The target is a response regulator transcription factor from Microbacteriaceae, or possibly one domain of it. The site is a largely helical surface, with hydrophobic side chains bordered by charged residues and loops.

Target sequence: LIATAAPHLGGRQTDDAERALADLTAREREIFQLIGQGRTNGEIAAALHLSDSTVKAHVGRVLSKLELRNRVDAVIRAYELGVVGH

The starting design is a 94-residue minibinder: MEKILRLMRKLEDVLNGGGSKEEIISLLKELRRQAKKEGNPYTEILAALFTFMLMGFEETGDVEALKKDFEKVVKFAKRLAREEEEYERRHHHQ

All structures and outcomes here are computed predictions, and real binding may differ. Each step mutates the incumbent, the best design so far, and only improvements carry forward. Target residues are always marked as such; all others belong to the binder, which initially meets the target with helices 3 and 4.

What does D13→K do, reversing a charge on helix 1 that has no lasting contact with the target?

Result: The mutation is predicted to be neutral. K13 also stays clear of the target, which probably makes its charge unimportant.

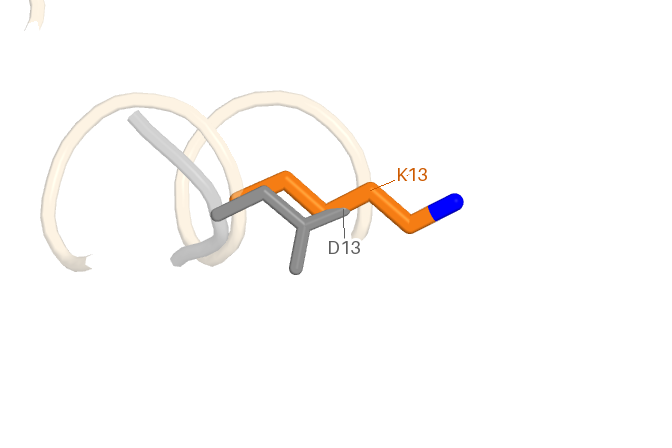
D13→K, with the old side chain gray and the new one orange; target residues, blue in close-ups, are too distant to appear. Only one of the repeated predictions is pictured each time, with dashes for its possible hydrogen bonds; a bond that most other predictions lack is treated as absent in the text.

On helix 4, R79 grazes target Y79 and E80, while E83 hydrogen-bonds to target Y79. What follows from R79→V with E83→I?

Result: Predicted binding is weaker. V79 loses touch and I83 only brushes target Y79. On helix 3, A48 moves from target V75 to G38, and contacts with target I35 and I76 disappear. Both the lost hydrogen bond and the looser packing may contribute.

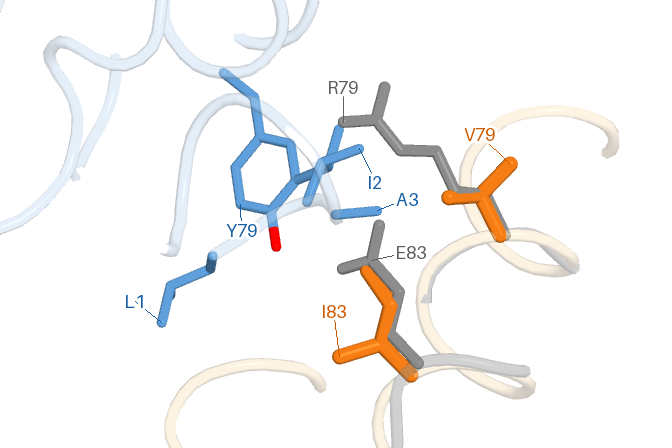
E83→I and R79→V near target L1, I2, A3 and Y79, with the old binder overlaid on the new pose.

F52 on helix 3 lies against target I35, G38, R71 and V75. D69 on helix 4 salt-bridges target R69, hydrogen-bonds to target N70 and touches target V72. How do F52→Q and D69→V fare?

Result: The modelled interaction gets much weaker. Q52 engages only target R71, adding a hydrogen bond, and V69 keeps only target V72. One new bond apparently cannot replace broad aromatic packing and two polar links.

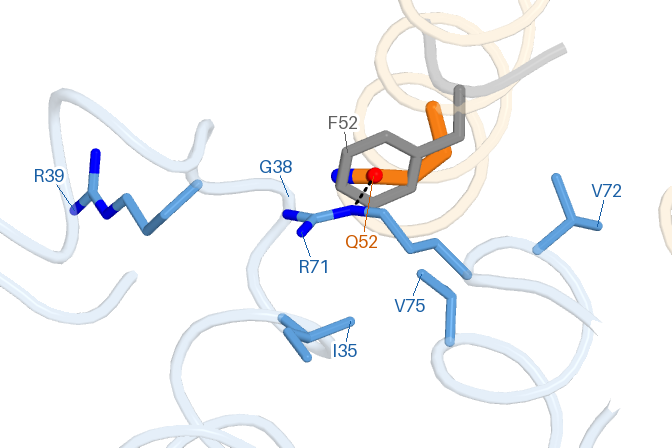
F52→Q with target I35, G38, R71 and V75.

What about Y42→I and M53→Y on helix 3, where Y42 has no stable contact and M53 skims target V72?

Result: The design is far less likely to bind, by the model. Y53 settles against target V72, while D69 loses that contact. The ring may crowd D69, though the two mutations cannot be separated.

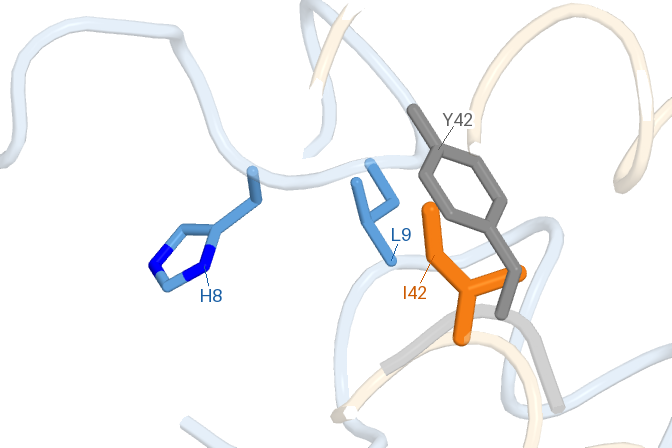
Y42→I near target H8 and L9.

Suppose Y42→R accompanies F52→K, replacing the non-contacting tyrosine and the ring that spans target I35, G38, R71 and V75. What happens?

Result: Predicted binding is much weaker, and the binder cannot be placed reliably. There are no contacts to interpret, but lysine plausibly suits neither the hydrophobic patch nor the positive target R71.

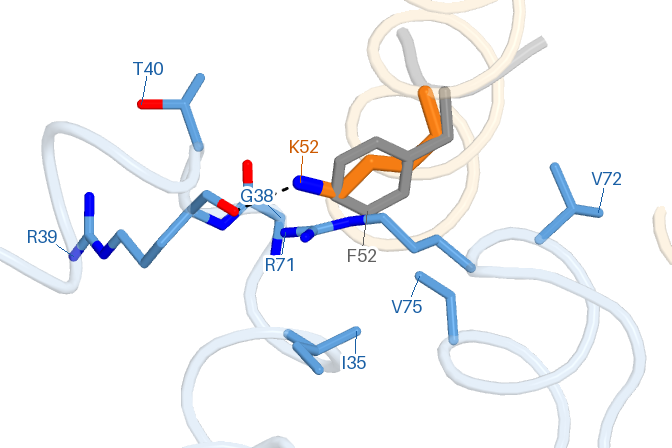
F52→K with target I35, G38, R71 and V75.

Y87 on helix 4 has no persistent partner on the target. What is the effect of Y87→H?

Result: The mutation is predicted to be beneficial and joins the incumbent. H87 has no persistent partner either, so contacts do not explain the gain.

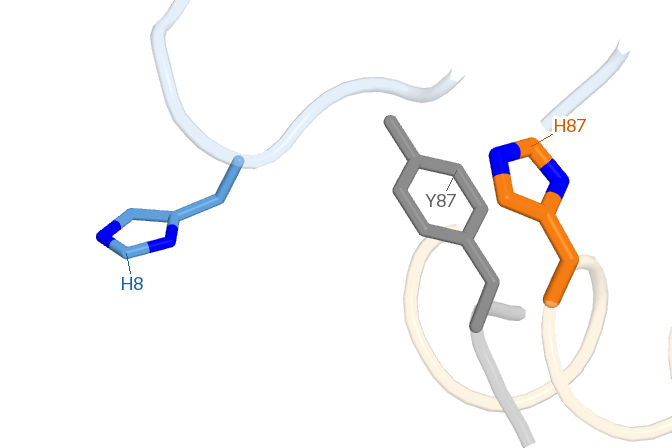
Y87→H near target H8.

L49 on helix 3 rests on target V72, V75 and I76, and F52 covers target I35, G38, R39, R71 and V75. What comes of shrinking both, with L49→A and F52→G?

Result: The modelled interaction gets stronger, and both mutations are kept. A49 and G52 hardly reach the target, but M53 now meets target V72 and M55 meets target R71. Removing bulk may let the helix settle differently, with the methionines compensating.

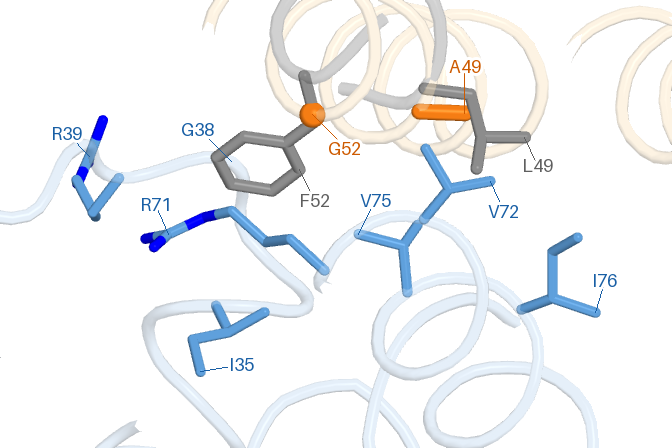
F52→G and L49→A with target I35, R71, V72, V75 and I76.

On helix 3, I45 contacts target Y79 and V84, while E59 makes no regular contact. How does the design respond to I45→Y and E59→D?

Result: Predicted binding is weaker. Y45 lies against target V75 and Y79, with a backbone hydrogen bond to the latter. R32 gains a salt bridge to target E43 and F76 reaches target E80, but L80 and E83 both release target Y79. Those losses may outweigh the gains.

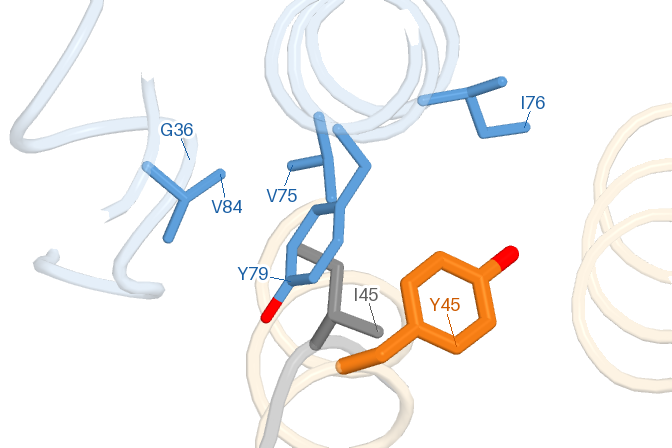
I45→Y with target V75, Y79 and V84.

What does F76→L do to helix 4, where the ring touches target I76 and Y79?

Result: Predicted binding is essentially unchanged, and the incumbent stays. L76 holds only target Y79, suggesting that the ring's contact with target I76 is dispensable.

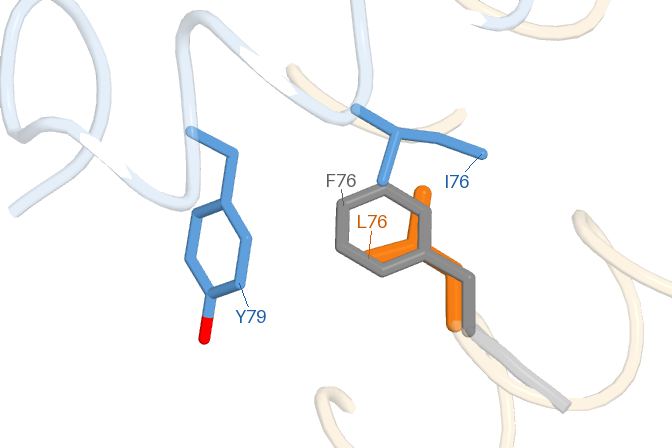
F76→L beside target I76 and Y79.

With I45 still against target Y79 and V84, and E59 out of contact, what do I45→M and E59→G bring?

Result: The pair is predicted to be strongly deleterious. M45 keeps the same partners and G59 has none, so contacts offer no explanation. Glycine might destabilize the helix, or flexible methionine might fit less firmly.

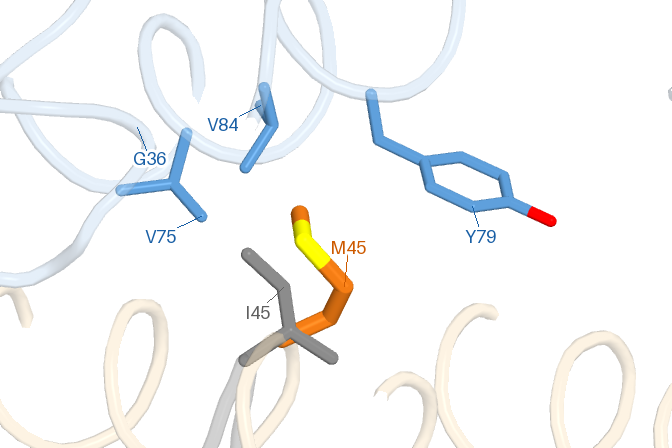
I45→M with target G36, V75, Y79 and V84.

In this incumbent, D69 hydrogen-bonds to target N70 and touches target V72, near the like-charged target D73. R79 brushes target Y79 and E80. What about D69→Q with R79→I?

Result: By the model, the design is less likely to bind. Q69 touches target N70 and V72 without the hydrogen bond, and I79 loses contact. The shorter aspartate may be better placed to bond, although losing R79 could also matter.

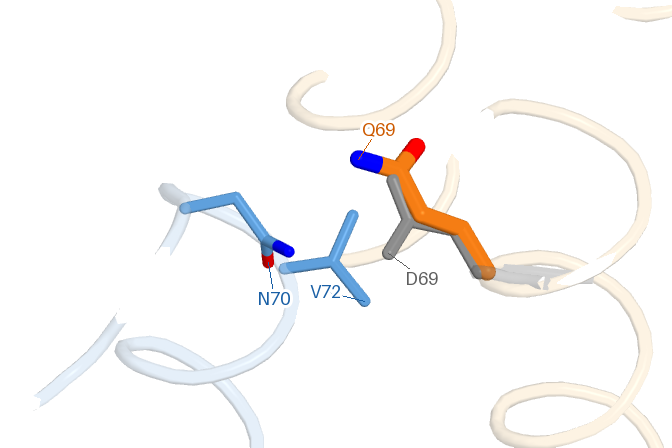
D69→Q beside target N70 and V72.

A49 lightly touches target V72 and V75, G52 skims target R71 and V72, and K72 on helix 4 salt-bridges target D73. How does a step combining A49→V, G52→A and K72→L turn out?

Result: The modelled interaction stays about level, so none is kept. V49 gains packing with target V75, as does A52 with target R71 and V72, while L72 gives up the salt bridge. These effects may cancel.

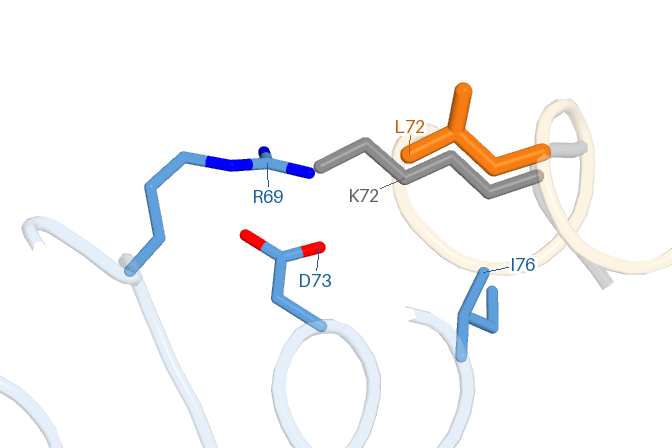
K72→L with target R69, D73 and I76.

S26 on helix 2 is out of contact, G52 grazes target R71 and V72, and F76 meets target I76 and Y79. What happens with S26→A, G52→F and F76→L?

Result: Predicted binding is stronger, and all three enter the incumbent. F52 again covers target I35, G38, R39, R71 and V75, while M55 leaves target R71. L76 keeps target Y79, and A26 makes no contact. Since F76→L alone is predicted to be neutral, the restored ring is a plausible contributor, but it is not separated from S26→A.

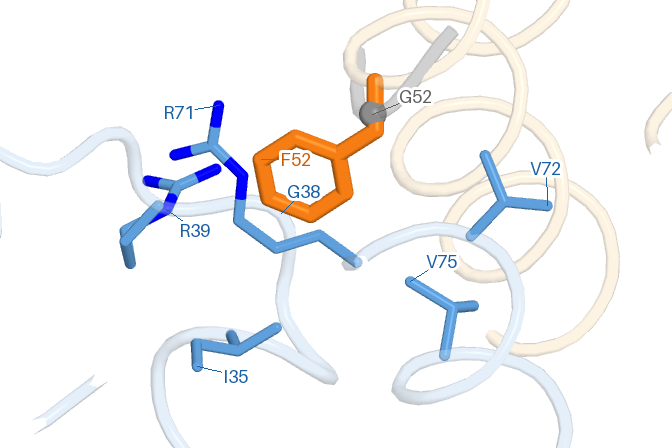
G52→F with target I35, G38, R39, R71 and V75.

A48 sits on target V75, A49 skims target V72 and V75, and D69 engages target R69, N70 and V72. What do A48→P, A49→L and D69→N do together?

Result: The modelled interaction gets far weaker, and the binder shifts. P48 moves to target G38, L49 regains target V72, V75 and I76, and N69 keeps the hydrogen bond but lacks the salt bridge. F52 loses target I35, and E83 loses its bond to target Y79. Proline may distort helix 3, though added bulk and lost charge are also candidates.

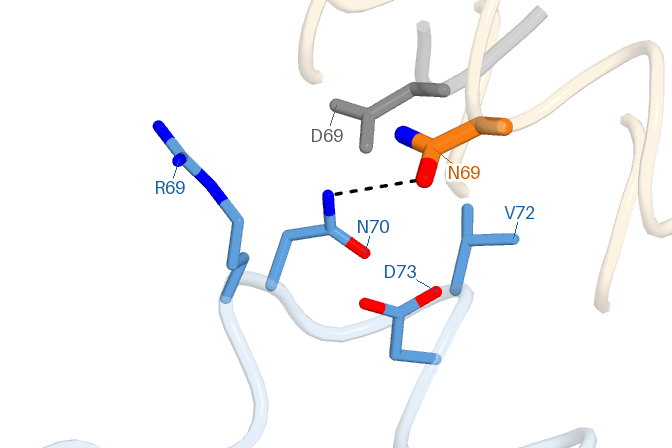
D69→N with target R69, N70, V72 and D73.

What does F52→L do on its own, replacing the ring that lies across target I35, G38, R39, R71 and V75?

Result: Binding becomes much less likely, by the model. L52 touches target R71, V72 and V75 but misses target I35, G38 and R39. Hydrophobicity alone seems insufficient here without the ring's reach.

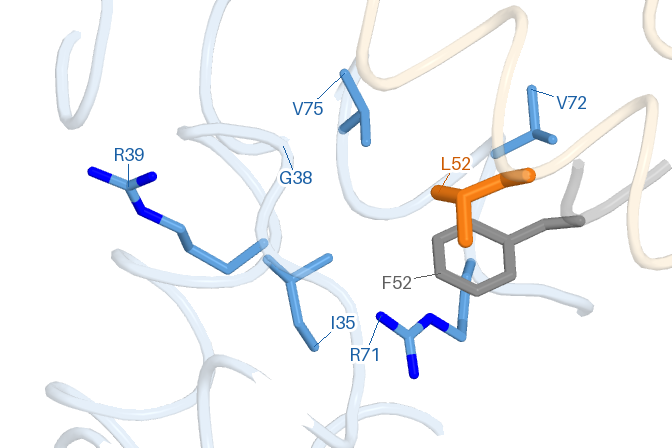
F52→L with target I35, G38, R39, R71, V72 and V75.

A49 only just reaches target V72 and V75. How does A49→I fare?

Result: The mutation is predicted to be deleterious, although I49 makes fuller contact with target V75. A bulky side chain may hinder the seating of nearby F52. That would fit the tolerance of valine in the step where position 52 is a small alanine.

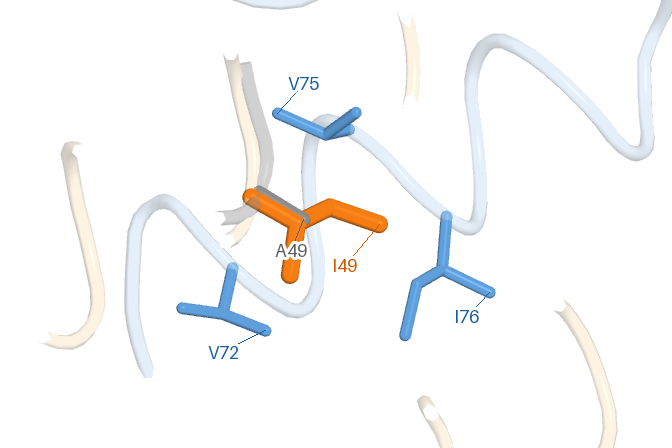
A49→I beside target V72, V75 and I76.

P41, at the start of helix 3, touches target H86, and F52 retains its patch around target I35 and R71. What follows from P41→T with F52→E?

Result: Predicted binding is far weaker. T41 contacts target G85, while E52 touches target V72 and salt-bridges target R71. The charge pair probably cannot repay the lost ring packing, though P41→T may share the cost.

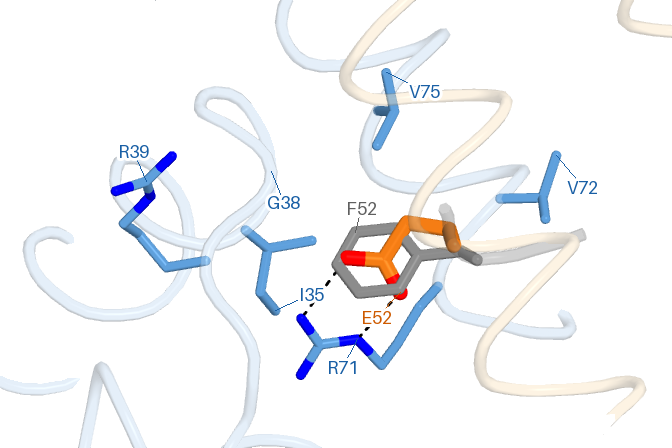
F52→E with target I35, R71, V72 and V75.

The best design overall carries S26→A, L49→A, F76→L and Y87→H. Its predicted binding is much stronger than the starting design's, and its interface is modelled with confidence.

Final sequence: MEKILRLMRKLEDVLNGGGSKEEIIALLKELRRQAKKEGNPYTEILAAAFTFMLMGFEETGDVEALKKDFEKVVKLAKRLAREEEEHERRHHHQ

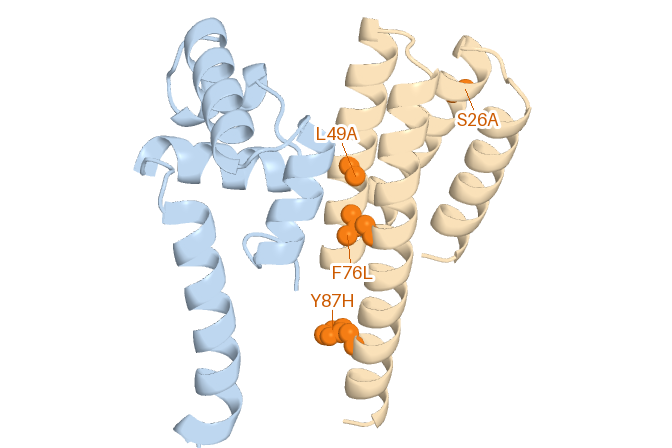
The final complex, with the target pale blue, the binder pale orange and side chains that differ from the start as orange spheres.

For this target, the predictions favor phenylalanine at binder position 52, spanning target I35, G38, R39, R71 and V75, alongside a small alanine at 49. Glycine at 52 is workable with that alanine, but leucine fares poorly, as does every combination placing a polar or charged residue there. A48, M53 and M55 extend the packing to target V75, V72 and T40, respectively.

They also favor surrounding target Y79 with I45, a hydrophobic leucine or phenylalanine at 76, R79, L80 and a hydrogen bond from E83. At the polar edge, aspartate at 69 pairs with target R69 and N70, and K72 with target D73. Avoid extra bulk at 49 beside F52. On the less certain evidence of combined mutations, also avoid proline at 48, glycine at 59, and giving up the polar links of D69 or E83.